Substitutions in an antibody against a Sphingomonas PIN domain protein

The target is a PIN domain-containing protein from Sphingomonas: MNLMLDTNAVLWWFEDNPRLGKARELIKSNTGGVAVSVVSLWECVIKSKTGKLQVAIERLERELADQGFERLSITRQHLARLEALVPMHRDPFDLMIIAQAQVEGYTIVTSDARFGDYPVPVIRCG

The starting binder is an antibody Fv with heavy and light variable domains: VH: EVQLVQSGAEVKKPGASVKVSCKASGYTFTEYQMSWVRQAPGQRLEWMGYIQPKNGITKYNEKFTGRVTITRDTSASTAYMELSSLRSEDTAVYYCARALSGISNTDTSPFAYWGQGTLVTVSS VL: DIQMTQSPSSLSASVGDRVTITCRASQDYDSFVNWYQQKPGKAPKLLLYYTDRLASGVPSRFSGSGSGTDYTLTISSLQPEDFATYFCQQGHDTPRTFGGGTKVEIK

The two are predicted to dock like this:
Amino acid sequence: MNLMLDTNAVLWWFEDNPRLGKARELIKSNTGGVAVSVVSLWECVIKSKTGKLQVAIERLERELADQGFERLSITRQHLARLEALVPMHRDPFDLMIIAQAQVEGYTIVTSDARFGDYPVPVIRCG
Amino acid sequence: EVQLVQSGAEVKKPGASVKVSCKASGYTFTEYQMSWVRQAPGQRLEWMGYIQPKNGITKYNEKFTGRVTITRDTSASTAYMELSSLRSEDTAVYYCARALSGISNTDTSPFAYWGQGTLVTVSS
Amino acid sequence: DIQMTQSPSSLSASVGDRVTITCRASQDYDSFVNWYQQKPGKAPKLLLYYTDRLASGVPSRFSGSGSGTDYTLTISSLQPEDFATYFCQQGHDTPRTFGGGTKVEIK
């Protein structure tokens, strides 16, 4: 199973936060790939600049590499999929994550129920 | 080994200011939030505020609004807390405390490492 | 501000006793509680975080539980080195508020 962690899921992973729930064991035991979108890295930087999050981007990238998590860039195919996507809510970061997951064949790990409104596999945490 | 070494005890008169330093070692200073917490004799711990050392962003307990300033010198791996307009009730031990995780929500992170404390005595 | 009320304020117990300390949040924030140990003249030491997670190097006789407004710290078999004051801290929001403390005395 190829997993994509949304921003909260990746933070909870690194915080050892129990809100990740059963998804933690799924991530640990996963034989497929685990990815984090550059969009989630961007959201972390935004939250750091507003004071909501303590994160240095070079630290986050190092931690992702140490875990063997793929840092997924945005491609033209992701943008094309995003253009075709019918939005059910107004979060451009979420929409890109959904588009990337559809193109790449990922299951999204998220605490946000609104991801379930899209034709993409979701594992809920939170 | 993570260490937080604070400046020495201070005796001040009411109305003065005090600046306490906290020198960090054993980790990358800019990667972890630093909080300041005080404890008056026989009383509970009281959070004063934090700084994100990478960018200098601070948040303060409104109880101290206008009197507390938290800063850092990243080249010296040192955080500072300055408290102005001192009163006798500001007599306390002042601690710096580092967040547990370097990737964390700033409002909820546990305090994993603590400085040795700095006694500030305010007497008339 | 979230207020944290600890009980008891102090207790005396013998080596080997099971000790339970409680901490109550002023409201249910669907959050966690951290626990600290402080010995006289020393800085606090993190014991438990996210309610039930042991900090590095903390013996397994310490455990935590709770949800909603009520949280507990348990020492399953009190040791002489466990003489200290214990503080809870809410893990929800700023200001980062602490409980009033529980002083544990060993005979």
């Amino acid at each position: 199973m190829n997993l994509m962690l949304d921003t909260n899921a990746v933070l909870w992973w690194f915080e050892d936060n129990p809100r990740l729930g059963k998804a933690r064991e799924l991530i640990k035991s996963n034989t497929g790939g685990v990815a984090v979108s550059v969009v989630s890295l961007w959201e972390c930087v935004i939250k750091s600049k507003t004071g909501k999050l303590q994160v240095a981007i070079e630290r986050l990238e190092r931690e992702l590499a140490d875990q063997g998590f793929e840092r997924l860039s945005i491609t033209r195919q992701h943008l094309a999929r995003l253009e075709a996507l019918v939005p059910m809510h107004r979060d451009p970061f979420d929409l890109m994550i959904i588009a990337q997951a559809q193109v790449e064949g990922y299951t999204i790990v998220t605490s946000d129920a609104r991801f379930g409104d899209y034709p993409v596999p979701v594992i809920r945490c939170g | 080994e993570v260490q937080l070494v604070q400046s020495g005890a201070e005796v001040k008169k009411p109305g003065a200011s005090v600046k306490v330093s906290c020198k960090a070692s054993g980790y990358t200073f800019t990667e972890y939030q630093m909080s300041w917490v005080r404890q008056a004799p026989g009383q509970r711990l009281e959070w004063m505020g934090y700084i994100q050392p990478k960018n200098g962003i601070t948040k303060y307990n409104e109880k101290f609004t206008g009197r507390v300033t938290i800063t850092r010198d990243t080249s010296a791996s040192t955080a500072y807390m300055e408290l102005s307009s001192l009163r006798s009730e500001d007599t306390a031990v002042y601690y710096c405390a580092r967040a547990l995780s370097g990737i964390s929500n700033t409002d909820t992170s546990p305090f994993a490492y603590w400085g040795q404390g700095t006694l500030v005595t305010v007497s008339s | 501000d979230i207020q944290m009320t600890q009980s008891p304020s102090s207790l005396s117990a013998s080596v080997g006793d099971r000790v339970t300390i409680t901490c109550r949040a002023s409201q249910d924030y669907d959050s966690f509680v951290n626990w600290y140990q402080q010995k006289p003249g020393k800085a606090p030491k993190l014991l438990l975080y996210y309610t039930d997670r042991l900090a590095s190097g903390v013996p397994s006789r310490f455990s935590g539980s709770g949800s909603g407004t009520d949280y507990t710290l348990t020492i399953s078999s009190l040791q002489p080195e466990d003489f200290a004051t214990y503080f809870c801290q809410q893990g929800h929001d700023t200001p980062r508020t602490f409980g009033g403390g529980t002083k544990v005395e060993i005979k």

The site spans two stretches of helix and loop on the target, Leu11 to Arg19 and Ser48 to Glu63. Binder residues are marked heavy or light, and all others are the target's. Numbering runs sequentially along each chain. All structures and outcomes here come from computation, and none has been measured.

Heavy Tyr32, in CDR-H1, hydrogen-bonds to Arg59. Does heavy Y32L reduce the binder's predicted affinity? Yes, sharply. The leucine only grazes Gln54, and heavy Gln52 and heavy Thr106 lose hydrogen bonds to the target's backbone. Leucine has no polar group to offer Arg59, which may unsettle the neighboring loops.

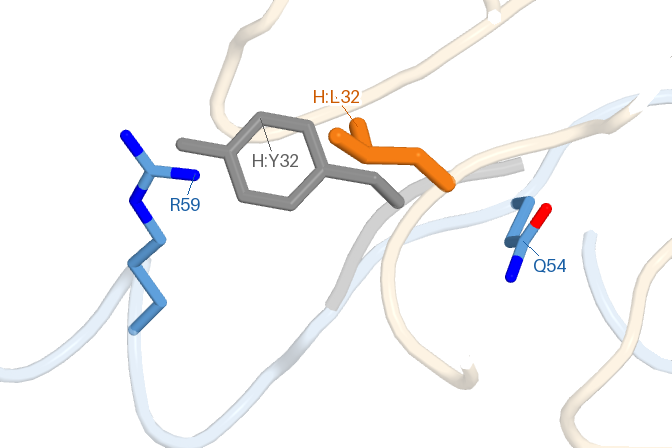
Heavy Y32L, with the old side chain gray, the new one orange, and target Gln54 and Arg59 blue. Each close-up shows one of several predicted models, with close polar atoms joined by dashes; the discussion ignores those that don't recur across predictions.

Would heavy Y32Q, a polar replacement for the same partner of Arg59, compromise the hold on the target? Yes, the modelled hold is far weaker. No reliable pose emerges, but polarity alone seems a poor substitute for tyrosine's shape and reach.

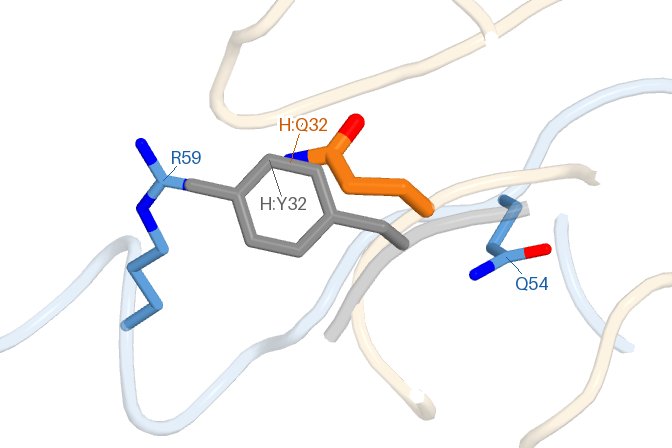
Heavy Y32Q with target Gln54 and Arg59.

Heavy Ser104, in CDR-H3, rests against Glu15 and shares a backbone hydrogen bond with Gln54. Is the heavy S104Y variant a weaker or stronger partner? Much weaker, by prediction. The complex cannot be placed with confidence, and the ring may simply be too large for this spot.

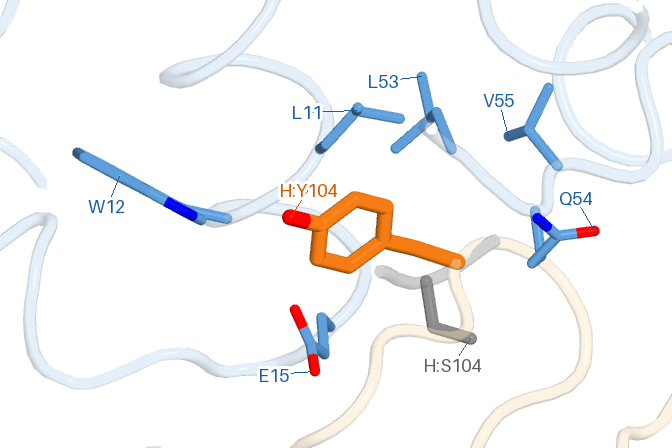
Heavy S104Y with target Leu11, Trp12, Glu15 and Gln54.

Heavy Asn105, next along the loop, bonds to Glu15 through its backbone. Could heavy N105S boost binding? Yes, predicted binding improves, and this variant becomes the parent sequence, on which further substitutions are made. Serine keeps the backbone bond, adds hydrogen bonds to Trp12 and Glu15, and lies against Leu11. Elsewhere, light Tyr50 gains a bond to Glu15, heavy Ile103 trades Val55 for Leu11, and heavy Gln52 and heavy Thr106 lose their bonds to Gly51. The shorter side chain probably lets the loop settle against the target's helix.

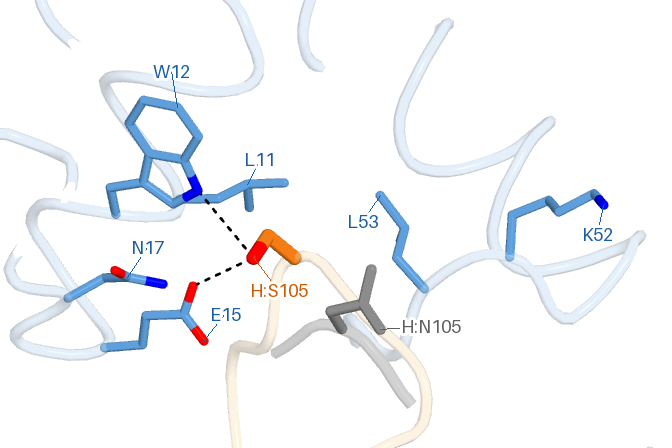
Heavy N105S with target Leu11, Trp12 and Glu15.

Heavy Ser104 now hydrogen-bonds to Glu15 as well as to the Gln54 backbone. Is heavy S104T likely to make the binder stickier? No, it is predicted to be far less sticky. The backbone bond survives, but the bond to Glu15 disappears. Threonine's extra methyl group may keep its hydroxyl from lining up in a cramped space.

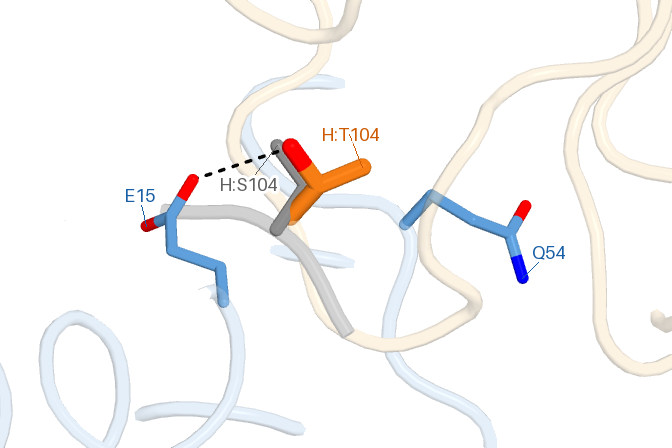
Heavy S104T with target Glu15 and Gln54.

Light Tyr50, in CDR-L2, bonds to Glu15 and lies against Asn17 and Pro18. Could light Y50Q give a tighter hold? No, the computed hold is much looser. The resulting pose is uncertain, though a plausible cost is the loss of a flat ring against the proline.

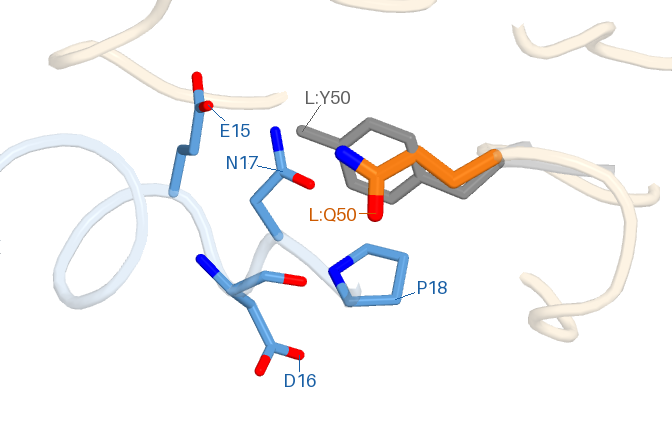
Light Y50Q with target Glu15, Asp16, Asn17 and Pro18.

Heavy Ile57, in CDR-H2, leans on Lys49. Does heavy I57Y reduce affinity? No, predicted affinity stays about level, and the parent sequence keeps isoleucine. Tyrosine touches Thr50 and Gly51 and bonds to the Thr50 backbone, apparently exchanging one contact for others of similar worth.

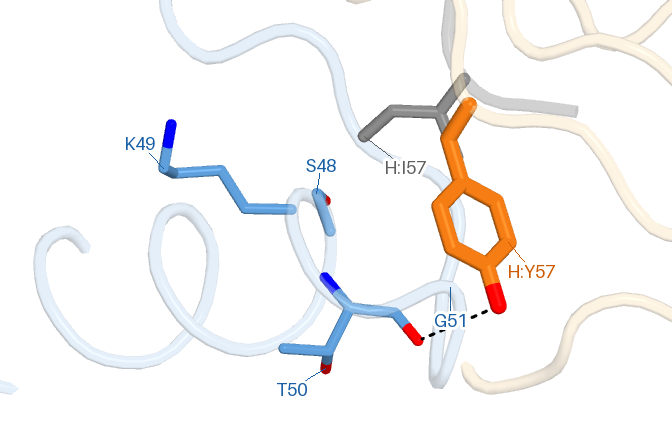
Heavy I57Y with target Lys49, Thr50 and Gly51.

Heavy Leu100, in CDR-H3, has no lasting contact with the target. Would heavy L100R compromise the hold? Unlikely; the modelled hold tightens, and the substitution joins heavy N105S in the parent sequence. Arginine donates a hydrogen bond to the Glu15 backbone. Its length probably brings the target within reach, and its positive charge may suit the acidic Glu15 and Asp16.

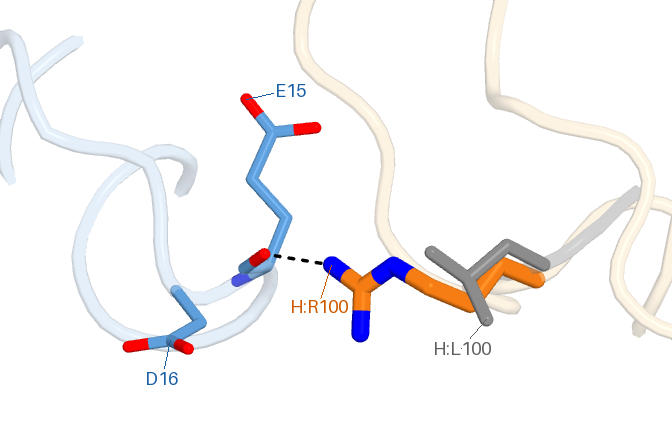
Heavy L100R with target Glu15 and Asp16.

Heavy Ser105 touches Leu11 and bonds to Trp12 and Glu15. Is the heavy S105M variant a weaker or stronger partner? Weaker, the prediction suggests. Methionine retains only the backbone bond to Glu15, and heavy Gln52 slips off Gln54. The missing hydroxyl is the likely cause.

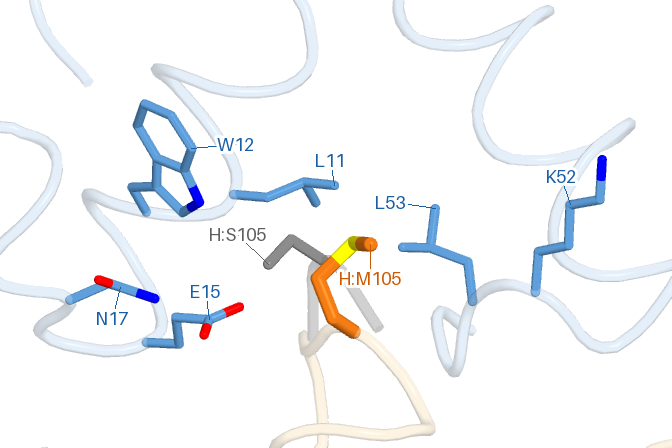
Heavy S105M with target Leu11, Trp12 and Glu15.

Could heavy S104D, replacing the serine that bonds to Glu15 and Gln54, boost binding? No, computed binding falls. Aspartate keeps the backbone bond to Gln54 but sets a negative charge beside Glu15, which probably repels it. Heavy Ile103 also loses Leu60 and Glu63, and heavy Glu31 loses its backbone bond to Gln54.

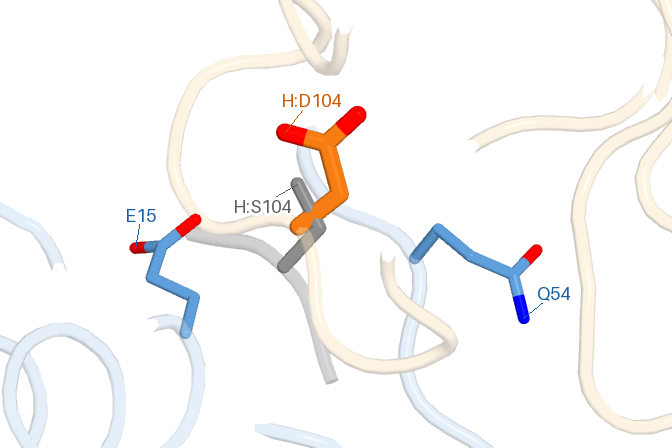
Heavy S104D with target Glu15 and Gln54.

In the current parent sequence, light Tyr50 bonds to Glu15 and covers Asp16, Asn17 and Pro18. Is light Y50G likely to make the binder stickier? No, it is expected to be much less sticky. Glycine merely brushes Pro18. Heavy Ile103 and heavy Ser105 leave Leu11, while CDR-H2 gives up packing against Gln54 and gains contacts with Ser48 and Gly51. Those gains apparently cannot repay the loss of the ring.

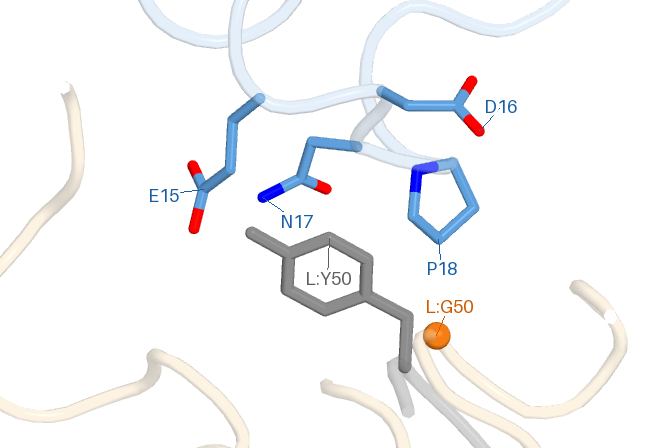
Light Y50G with target Glu15, Asp16, Asn17 and Pro18.

Could heavy S104V, in place of the serine bonded to Glu15 and Gln54, give a tighter hold? No, the predicted hold is far looser. Valine presses against Leu11 and Glu15 but makes neither hydrogen bond, and heavy Ile57 shifts from Lys49 to Gly51. As with threonine, a branch close to the backbone seems to fit badly.

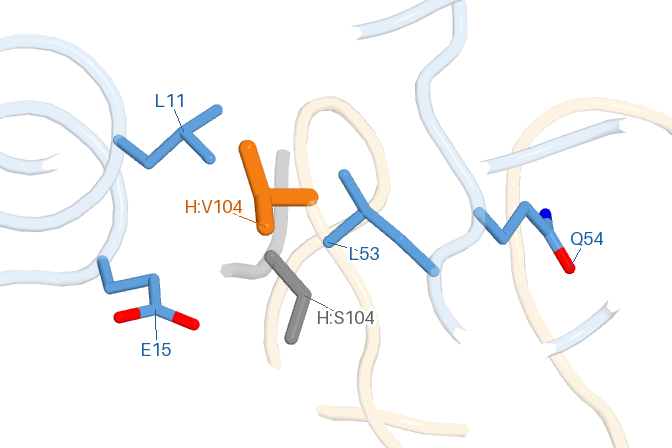
Heavy S104V with target Leu11, Glu15, Leu53 and Gln54.

Heavy Gln52, in CDR-H2, sits against Gln54. Does heavy Q52L reduce affinity? No, computed affinity is about the same, and the parent sequence is unchanged. Leucine also sits against Gln54, and heavy Ile103 regains Val55. The glutamine's amide appears dispensable in this background.

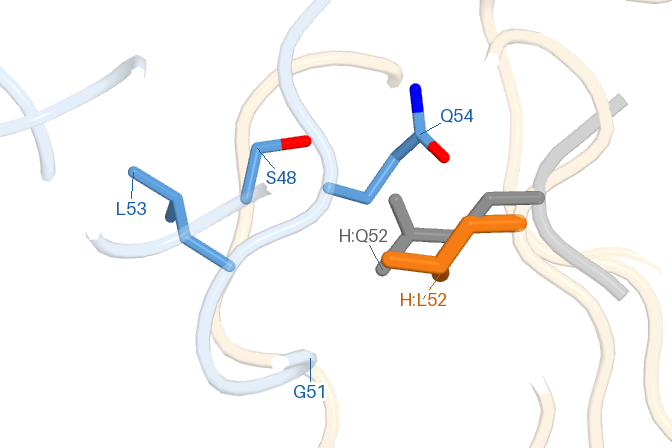
Heavy Q52L with target Ser48, Gly51, Leu53 and Gln54.

Heavy Tyr50, also in CDR-H2, makes only glancing contact with Gly51. Would heavy Y50V compromise the hold? Yes, severely, according to the prediction. Valine finds no stable contact, and heavy Glu31 loses its backbone bond to Gln54. These small changes do not explain so large a drop; perhaps the ring supports the surrounding loops.

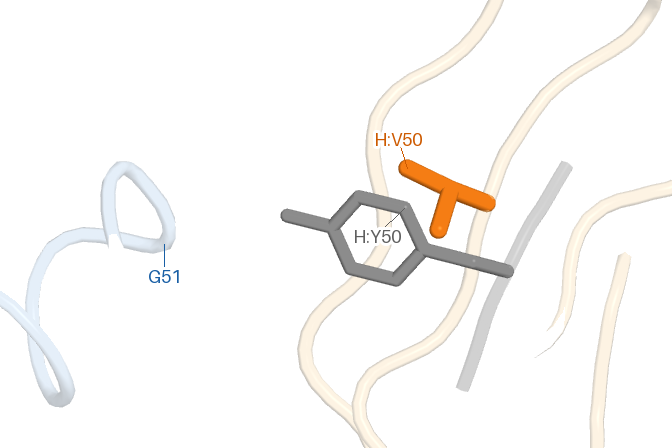
Heavy Y50V with target Gly51.

Heavy Q52F puts a ring where glutamine meets Gln54. Is this variant a weaker or stronger partner? Stronger, as modelled, and it becomes the parent sequence. Phenylalanine contacts both Gln54 and Val55, and heavy Lys54 gains Ala56, although heavy Glu31 loses its backbone bond to Gln54. The broad ring probably covers surface that neither glutamine nor leucine can.

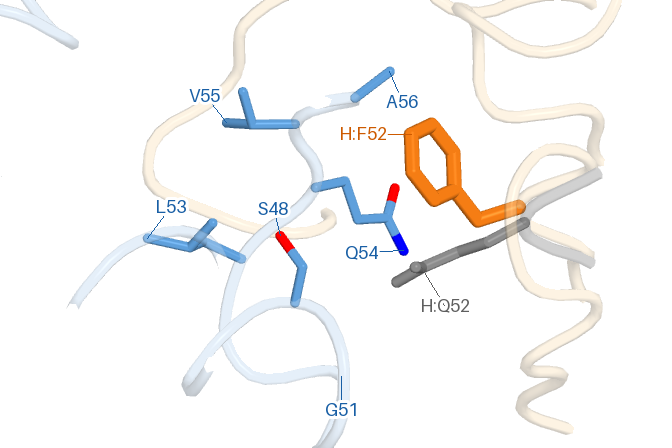
Heavy Q52F with target Gln54, Val55 and Ala56.

Light Tyr50 still bonds to Glu15 and rests on Asn17 and Pro18. Could light Y50E boost binding? No, predicted binding drops steeply, with no dependable pose. Like glutamine and glycine, glutamate lacks the ring, and its charge may also be unwelcome near Glu15 and Asp16.

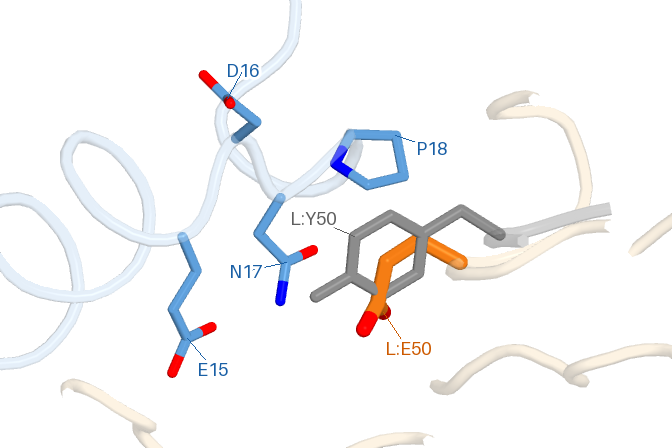
Light Y50E with target Glu15, Asp16, Asn17 and Pro18.

Is heavy S105I, replacing the serine that touches Leu11 and bonds to Trp12 and Glu15, likely to make the binder stickier? No, it is predicted to be less sticky. Isoleucine contacts Asn8, Leu11, Trp12 and Leu53 and keeps the backbone bond to Glu15. However, the side-chain hydrogen bonds vanish, as does the backbone bond between heavy Ser104 and Gln54. The added packing seems to be worth less than those bonds.

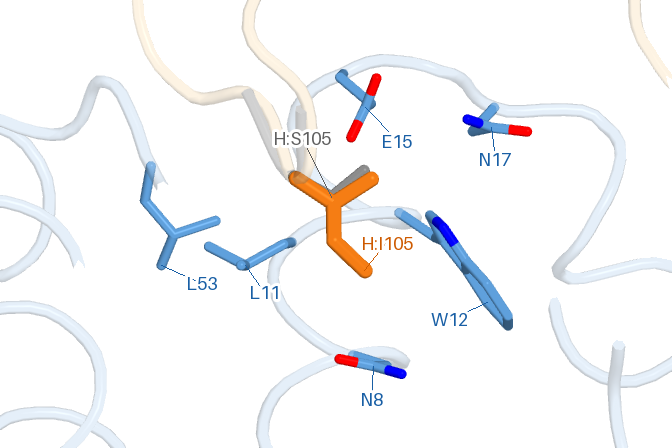
Heavy S105I with target Asn8, Leu11, Trp12, Glu15 and Leu53.

The best design overall carries heavy L100R+N105S+Q52F. Its interface is modelled with confidence, and it is predicted to bind far better than the starting antibody: VH: EVQLVQSGAEVKKPGASVKVSCKASGYTFTEYQMSWVRQAPGQRLEWMGYIFPKNGITKYNEKFTGRVTITRDTSASTAYMELSSLRSEDTAVYYCARARSGISSTDTSPFAYWGQGTLVTVSS VL: DIQMTQSPSSLSASVGDRVTITCRASQDYDSFVNWYQQKPGKAPKLLLYYTDRLASGVPSRFSGSGSGTDYTLTISSLQPEDFATYFCQQGHDTPRTFGGGTKVEIK

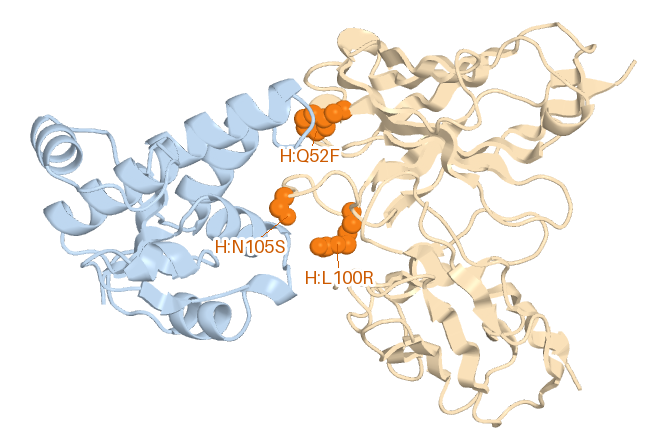
The final complex, with the target pale blue, the binder pale orange and the side chains that differ from the start as orange spheres.

Against this target, the predictions favor a binder that surrounds Glu15 with hydrogen bonds. That means small hydroxyl-bearing serines at heavy 104 and 105, a long, positive arginine at heavy 100, and a tyrosine at light 50 that also covers Asn17 and Pro18. Along the other stretch of the site they favor aromatic side chains: heavy Phe52 against Gln54 and Val55, heavy Tyr32 bonded to Arg59, and heavy Tyr50, which bonds to Gln54 in the final model. Heavy 57 accepts either isoleucine or tyrosine.

Other contacts are present but untested by substitution. Heavy Ile103 lies among Leu11, Phe14 and Leu60, while salt bridges join heavy Glu31 to Arg59 and Arg62, heavy Lys54 to Glu58, light Asp30 to Arg19, and light Arg53 to Asp16.

The predictions disfavor bulky or branched side chains at heavy 104 and 105, negative charge near Glu15, and removal of the tyrosines at heavy 32, heavy 50 and light 50.